Researcher: An aspartate on a helix near the end of this Bacillus transposase sequence meets both a tyrosine and an arginine of the starting antibody Fv.

The target is: MKNHTRNSKGQLLQTNKKWSHLKQKQSETVSNWLREAYIEKIKVHNRRVKPREHEDVLEKVMSKIYDREIWIPDYEVEKYYKGKINKWYNKHISLEEKNDKKEQI

The starting Fv is: VH: QVHLQQSGAELLRPGTSVKMSCKASGYIPTNLQIGWTKQRPGHGLEWIGDIVFLSGLVNYNEKFKGKATLTADKSSSTAYMQFSSLTSEDSAIYYCARLKLFPRGSIVFAYWGQGTSVTVSS VL: DIILTQDELSNPVTSGESVSISCRSSKSLVDDEGVNQLNWFLQRPGQSPQLLIYLASERFSGVSDRFSGSGSGTDFTLEISRVKAEDVGVYYCQQSLDEQYTFGGGTKLEIK

Structure prediction before any mutation:
Amino acid sequence: MKNHTRNSKGQLLQTNKKWSHLKQKQSETVSNWLREAYIEKIKVHNRRVKPREHEDVLEKVMSKIYDREIWIPDYEVEKYYKGKINKWYNKHISLEEKNDKKEQI
Amino acid sequence: QVHLQQSGAELLRPGTSVKMSCKASGYIPTNLQIGWTKQRPGHGLEWIGDIVFLSGLVNYNEKFKGKATLTADKSSSTAYMQFSSLTSEDSAIYYCARLKLFPRGSIVFAYWGQGTSVTVSS
Amino acid sequence: DIILTQDELSNPVTSGESVSISCRSSKSLVDDEGVNQLNWFLQRPGQSPQLLIYLASERFSGVSDRFSGSGSGTDFTLEISRVKAEDVGVYYCQQSLDEQYTFGGGTKLEIK
């Protein structure tokens, strides 16, 4: 029996699966996809990401999730993403400051 | 830190165009973003636009769309601003500045060039 | 556009005194993260502007602790303690809430 249903856009409509139910490799893979897409938005715009751009990140990663047949609802992925972006942002800025200091003579 | 060296003063006729430059030297960050401001006597500071070198993305003040064109050359770490159809109202000092992204999402005009004086005489 | 209004100082300031410079915004400058997107600059005579304060209250690197920023929402203040001759110039507030950045009209500081 399948534990999921998708709408016409491939989005999961109904499931009890939570982020914590993902296999370790799956959660690491999705987490890396989210982080990489998020940081790319910062690099393109050189500012904090806006709501529309968050949607772009999530849409891109959900497409990859669907293609790899990873069974997780959109809202669980979005919840995880929103819980991580401040950490990813601050780490990115900190790394840029560290690199700036290394390049000073 | 980064040092911004702007091109020299310009004396121009109405109806012509000008292209001024802003060269980054010293430490050049990988996320270099250069913004431009206009300062006329008695008019304070007015933001024109900015360019992200890495992506080429430009953000314009709506007032200057069609008037200003911002470009960048990554290989020389130089930003350019071109003004078209010059009038006496374009006579001003133009500053470039590095826009720096700080913690908690602030983007700030952190380091400024020396300015380029533009005079448009009839 | 977000309009920033700065009042004029009524009198030149005596060296060694403290002064407060105000900036009022036509719109709240608090962003989605609860952060005030308001910055302060000094332009000394004949010089380029220089950053003093960002995010309403954070001092930029190398800026004297005589400068402090405060305020939230629409009302902001720059405080300068023990004013020195080197503090003479025009002070600008500037908002970064959206990508259409605007500056205040400036507040001139003079010392008698």
């Amino acid at each position: 029996m399948k534990n999921h249903t998708r709408n016409s856009k491939g989005q999961l409509l109904q499931t009890n699966k939570k982020w914590s139910h993902l296999k370790q490799k799956q959660s690491e893979t999705v987490s890396n996809w989210l982080r990489e897409a998020y940081i790319e938005k910062i690099k393109v715009h050189n500012r904090r990401v806006k709501p529309r751009e968050h949607e772009d990140v999530l849409e891109k990663v959900m497409s990859k999730i669907y293609d790899r047949e990873i069974w997780i609802p959109d809202y669980e992925v979005e919840k995880y993403y929103k819980g991580k972006i401040n950490k990813w942002y601050n780490k990115h800025i900190s790394l840029e400051e560290k690199n700036d200091k290394k390049e000073q003579i | 830190q980064v040092h911004l060296q702007q091109s020299g003063a310009e004396l121009l006729r109405p109806g012509t165009s000008v292209k001024m430059s802003c060269k980054a030297s010293g430490y050049i960050p990988t996320n270099l973003q250069i913004g431009w401001t206009k300062q006329r006597p008695g008019h304070g500071l007015e933001w024109i636009g900015d360019i992200v070198f890495l992506s080429g993305l430009v953000n314009y003040n709506e007032k200057f769309k069609g008037k200003a064109t911002l470009t960048a050359d990554k290989s020389s770490s130089t930003a350019y601003m071109q003004f078209s159809s010059l009038t006496s109202e374009d006579s001003a000092i133009y500053y470039c500045a590095r826009l720096k992204l700080f913690p908690r999402g602030s983007i700030v005009f952190a380091y400024w060039g020396q300015g380029t004086s533009v005079t448009v005489s009839s | 556009d977000i309009i920033l209004t700065q009042d004029e100082l009524s009198n030149p300031v005596t060296s060694g005194e403290s002064v407060s410079i105000s900036c009022r915004s036509s719109k709240s400058l608090v962003d989605d993260e609860g952060v005030n997107q308001l910055n302060w600059f000094l332009q000394r005579p004949g010089q380029s502007p220089q950053l003093l304060i960002y995010l309403a209250s954070e001092r930029f690197s190398g800026v004297s602790d005589r400068f402090s920023g405060s305020g939230s929402g629409t009302d902001f203040t720059l405080e300068i303690s023990r004013v020195k001759a080197e503090d003479v110039g025009v002070y600008y507030c500037q908002q970064s809430l959206d990508e259409q950045y605007t500056f205040g009209g400036g507040t001139k500081l003079e010392i008698k």

Modeller: Every structure and effect here comes from computational prediction, not measurement. HC and LC mark the antibody's heavy and light chains, each numbered sequentially.

Researcher: What does HC Y27Q/N31F/L54I do? Y27 hydrogen-bonds to target D100 and lies against E103, N31 grazes target N46 and E96, and L54 has no stable contact.

Modeller: Predicted binding is greatly reduced. No reliable arrangement of the complex emerges, so no single change can be blamed.

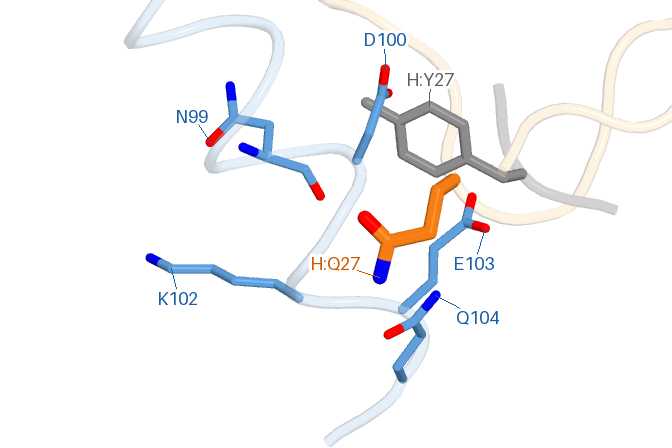
HC Y27Q near target N99, D100 and E103, with the old side chain gray, the new orange and the target blue. Only one of the repeated predictions is pictured each time, with dashes for its possible hydrogen bonds; the discussion ignores those that don't recur across predictions.

Researcher: And HC L54G alone, removing that unengaged CDR-H2 side chain?

Modeller: It is predicted to be tolerated, with essentially no effect. Glycine makes no lasting contact either, so the starting design remains the incumbent.

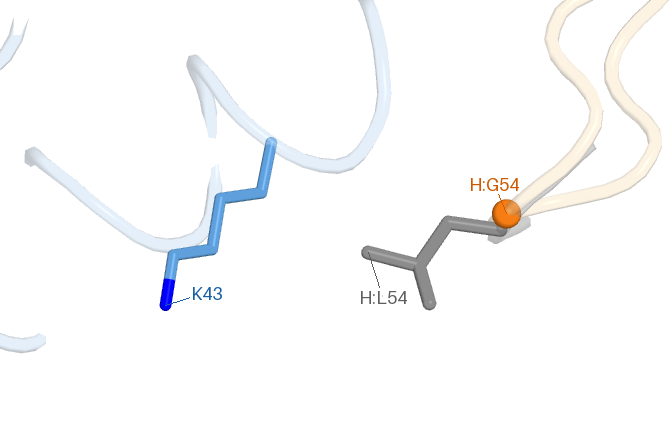
HC L54G beside target K43.

Researcher: What about HC N31G in CDR-H1, where asparagine brushes target N46 and E96?

Modeller: This design is predicted to bind far better and becomes the incumbent. Glycine only skims target K43 and N46, but HC Y27 moves its hydrogen bond from target D100 to E96, and HC Q1 gains a backbone bond with D100, although HC L57 loses packing. Glycine may let the loop settle differently.

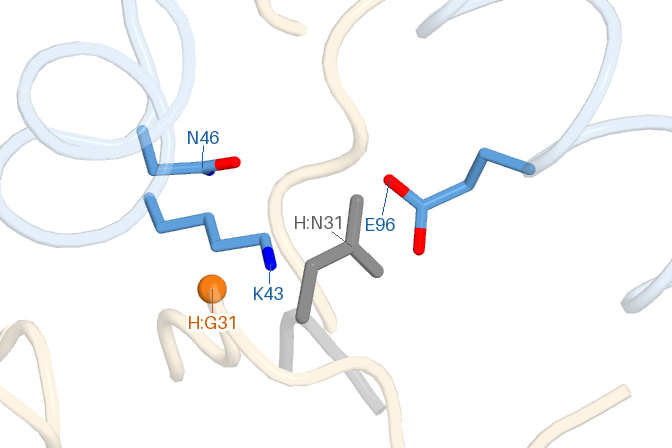
HC N31G among target K43, N46 and E96.

Researcher: Nearby, HC P29 lightly touches target E96. How does P29L fare?

Modeller: The predicted effect is strongly negative. Leucine finds no steady partner, and the new HC Q1 and Y27 bonds disappear. Proline's rigidity probably supports the loop's shape.

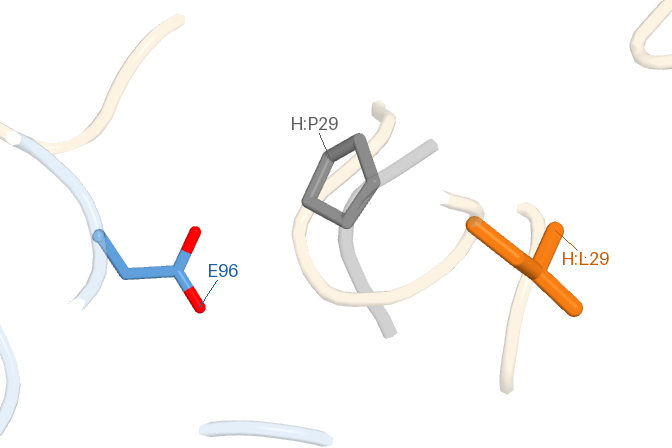
HC P29L beside target E96.

Researcher: And HC T30S/G31N/I107V? T30 rests on target K43, G31 skims K43 and N46, and I107 in CDR-H3 meets target R47.

Modeller: It is predicted to bind worse. Valine keeps its contact and asparagine bonds to target N46, but serine loses K43, and the HC Q1 bond and the Y27 bond to target E96 go. Restoring asparagine may undo the loop's adjustment, though its share isn't isolated.

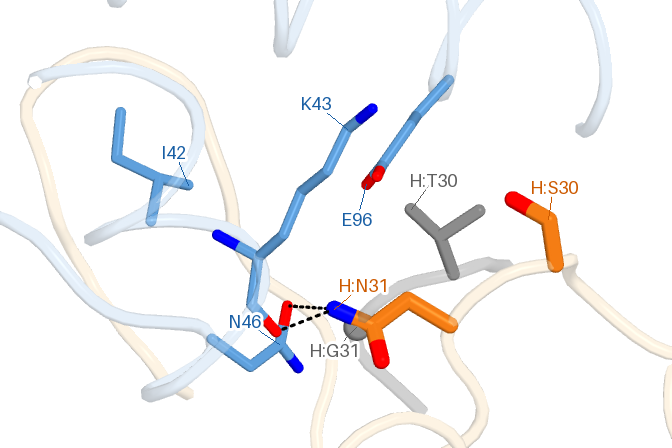
HC T30S/G31N with target I42, K43, N46 and E96.

Researcher: HC Y27 now hydrogen-bonds to target E96 and N99 and leans on D100. What if Y27F removes its hydroxyl?

Modeller: That is predicted to weaken binding sharply. Phenylalanine lies against target N99 and E103, with a backbone bond to E103. Its ring apparently cannot replace tyrosine's polar interactions.

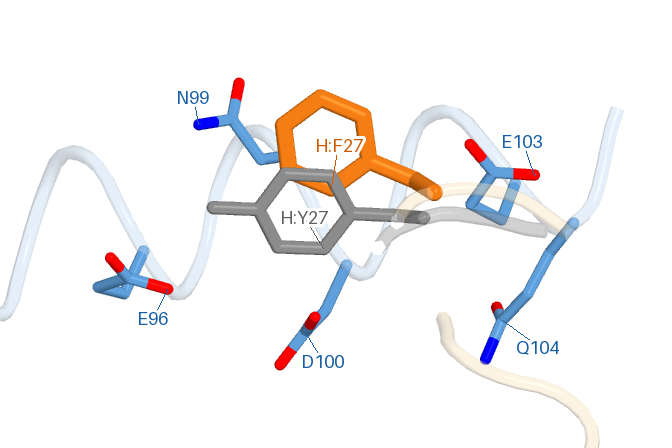
HC Y27F near target E96, N99, D100 and E103.

Researcher: What about HC L57W/L99G/S106N? L57 grazes target H45, the L99 backbone bonds to target N46, and S106 brushes target Y89.

Modeller: Predicted binding is much reduced. Tryptophan settles against target H45 and asparagine skims R48, but glycine loses the N46 bond and CDR-H1 contacts suffer. A looser CDR-H3 is one possible cause.

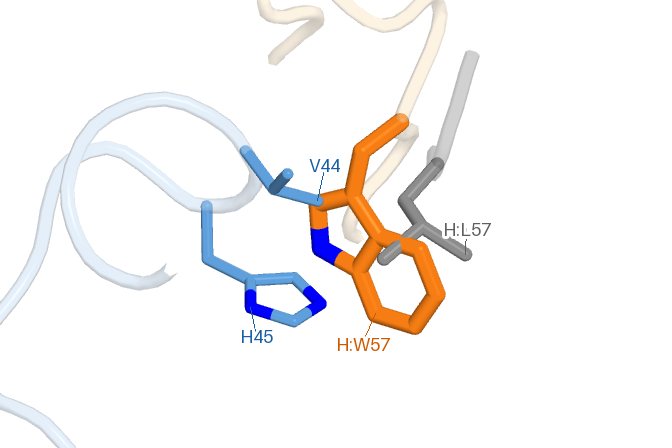
HC L57W beside target V44 and H45.

Researcher: And HC Y27D, replacing the tyrosine that meets target E96, N99 and D100?

Modeller: It is predicted to be severely damaging, and the antibody has no dependable placement. Aspartate removes the ring and probably repels this acidic patch.

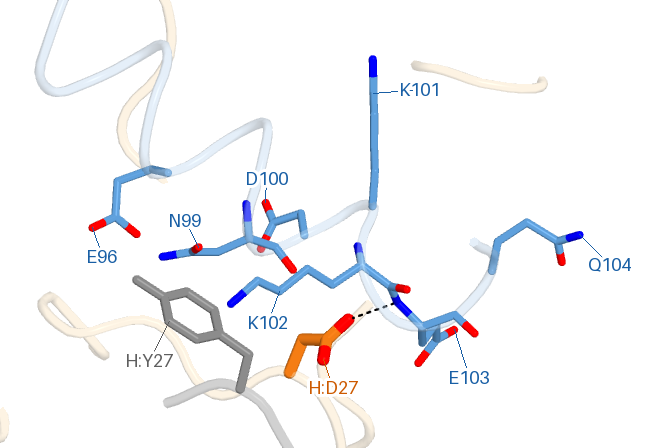
HC Y27D near target E96, N99, D100 and E103.

Researcher: HC L57 in CDR-H2 only grazes target H45. What happens with L57V?

Modeller: The design is predicted to bind far worse. Valine brushes target V44 and H45, while HC L54 loses its packing on V44 and HC Y27 its bond to target E96. The effect seems indirect, since local contacts hardly explain its size.

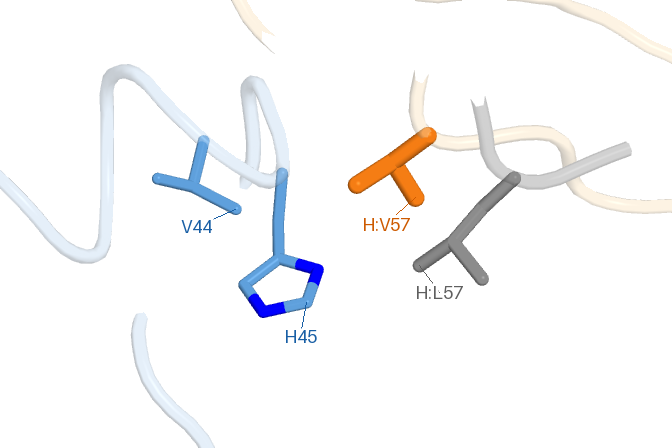
HC L57V beside target V44 and H45.

Researcher: HC L99 bonds to target N46 through its backbone. How about L99I?

Modeller: The predicted effect is strongly negative. That bond survives, yet HC Y27 loses its bond to target E96 and its packing on D100. Branching close to the backbone may shift the neighbouring loops.

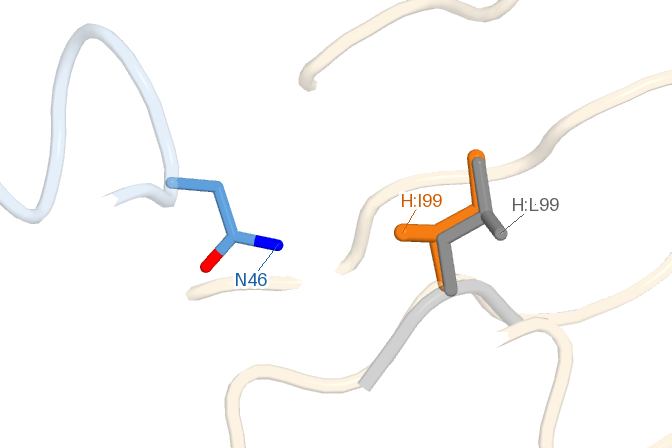
HC L99I beside target N46.

Researcher: And HC L54Y/L101D/F102Y? L54 now rests on target K43 and V44, L101 sits against target R47, Y89 and I93, and the F102 backbone bonds to Y89.

Modeller: Together they are predicted to weaken binding. HC Y54 adds a hydrogen bond to target E40 and HC D101 one to target Y89, but the L101 packing and the F102 backbone bond vanish. Putting charge against that largely hydrophobic surface may outweigh the gains.

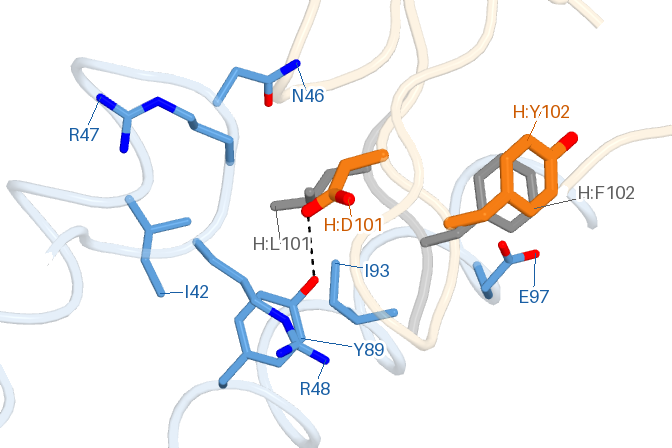
HC L101D/F102Y with target R47, Y89 and I93.

Researcher: What of HC V52L/R98K/L99H? V52 skims target K43, V44 and H45, R98 forms salt bridges with target E96 and D100, and L99 bonds to target N46.

Modeller: Predicted binding is greatly reduced. Leucine meets target H45, but lysine holds neither salt bridge and histidine merely grazes N46. Arginine's broad charged group may suit the paired acids better, although the three changes aren't separated.

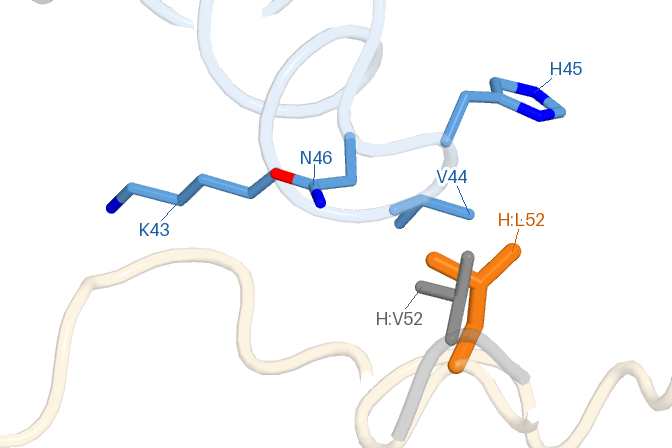
HC V52L with target K43, V44, H45 and N46.

Researcher: How does HC Y27V fare, given tyrosine's bonds to target E96 and N99?

Modeller: It is predicted to bind worse. Valine only brushes target D100 and E103. HC I28 gains contact with target N99 and E103, perhaps making the loss milder than with phenylalanine or aspartate.

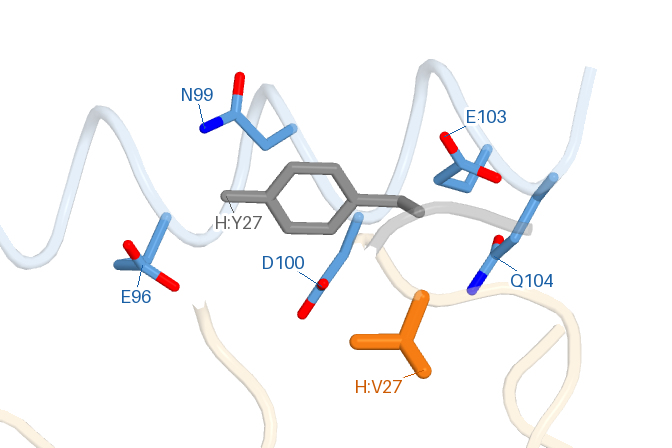
HC Y27V near target E96, N99, D100 and E103.

Researcher: HC P103 in CDR-H3 lies against target I93. What does P103Q do?

Modeller: It is predicted to be advantageous and joins HC N31G in the incumbent. Glutamine also lies against target I93, so the contacts don't explain the gain.

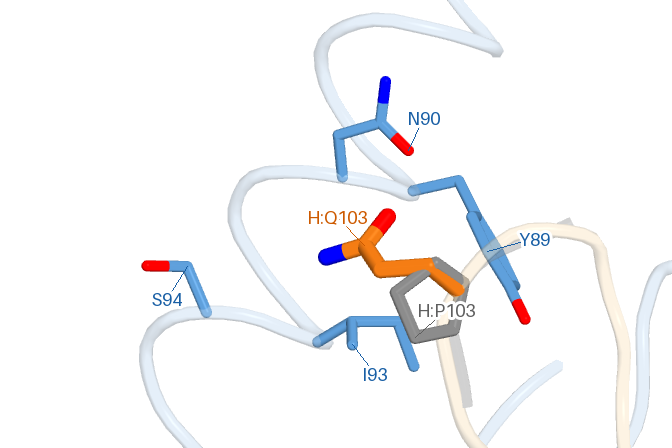
HC P103Q with target Y89, N90, I93 and S94.

Researcher: And HC L54G with LC D31N/D32S? The leucine rests on target K43 and V44, while neither CDR-L1 aspartate has a stable contact.

Modeller: Predicted binding is improved, and all three are kept. Glycine skims target V44, and the LC positions stay unengaged. HC T30 gains a bond to target E96, HC S55 now bonds to V44 backbone to backbone, and HC I107 leaves target R47. Loop freedom or reduced negative charge might help, but L54G alone is neutral in the starting design, so credit remains unassigned.

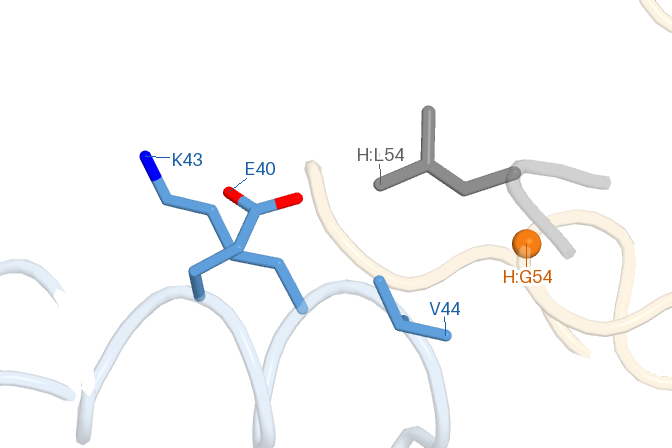
HC L54G near target E40, K43 and V44.

Researcher: Which design is best overall?

Modeller: HC N31G/L54G/P103Q with LC D31N/D32S is predicted to bind far better than the start, with a confidently modelled interface.

Its sequence is: VH: QVHLQQSGAELLRPGTSVKMSCKASGYIPTGLQIGWTKQRPGHGLEWIGDIVFGSGLVNYNEKFKGKATLTADKSSSTAYMQFSSLTSEDSAIYYCARLKLFQRGSIVFAYWGQGTSVTVSS VL: DIILTQDELSNPVTSGESVSISCRSSKSLVNSEGVNQLNWFLQRPGQSPQLLIYLASERFSGVSDRFSGSGSGTDFTLEISRVKAEDVGVYYCQQSLDEQYTFGGGTKLEIK

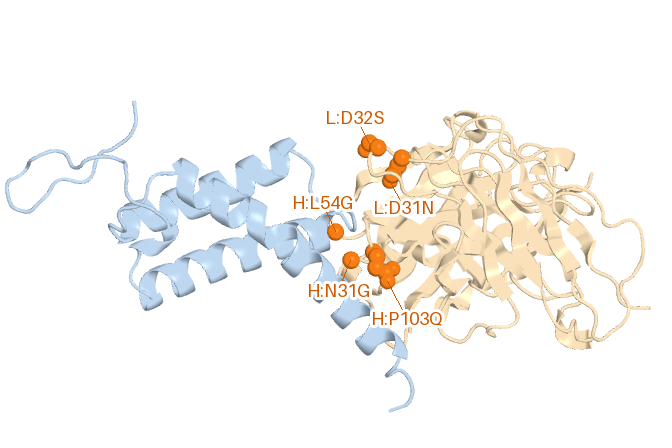
The final complex, with the target pale blue, the antibody pale orange and changed side chains as orange spheres.

Researcher: What does this target want from a binder?

Modeller: Along its acidic helix, the predictions favor tyrosine at HC 27, bonding to target E96 and N99, with HC T30 adding a hydroxyl. Positive HC R98 and K100 pair with target D100, and K100 also with E97. Hydrophobic HC L101 covers target Y89 and I93. On the target's loop, polar HC Q33 and the HC L99 backbone hold N46, while acidic LC E33 meets target R48.

The predictions also favor glycine at HC 31, proline at 29, glutamine at 103 and leucine at 57 and 99. They argue against replacing HC Y27, against acid at HC 27 and possibly 101, and against assuming that a conservative change at a lightly touching position is harmless.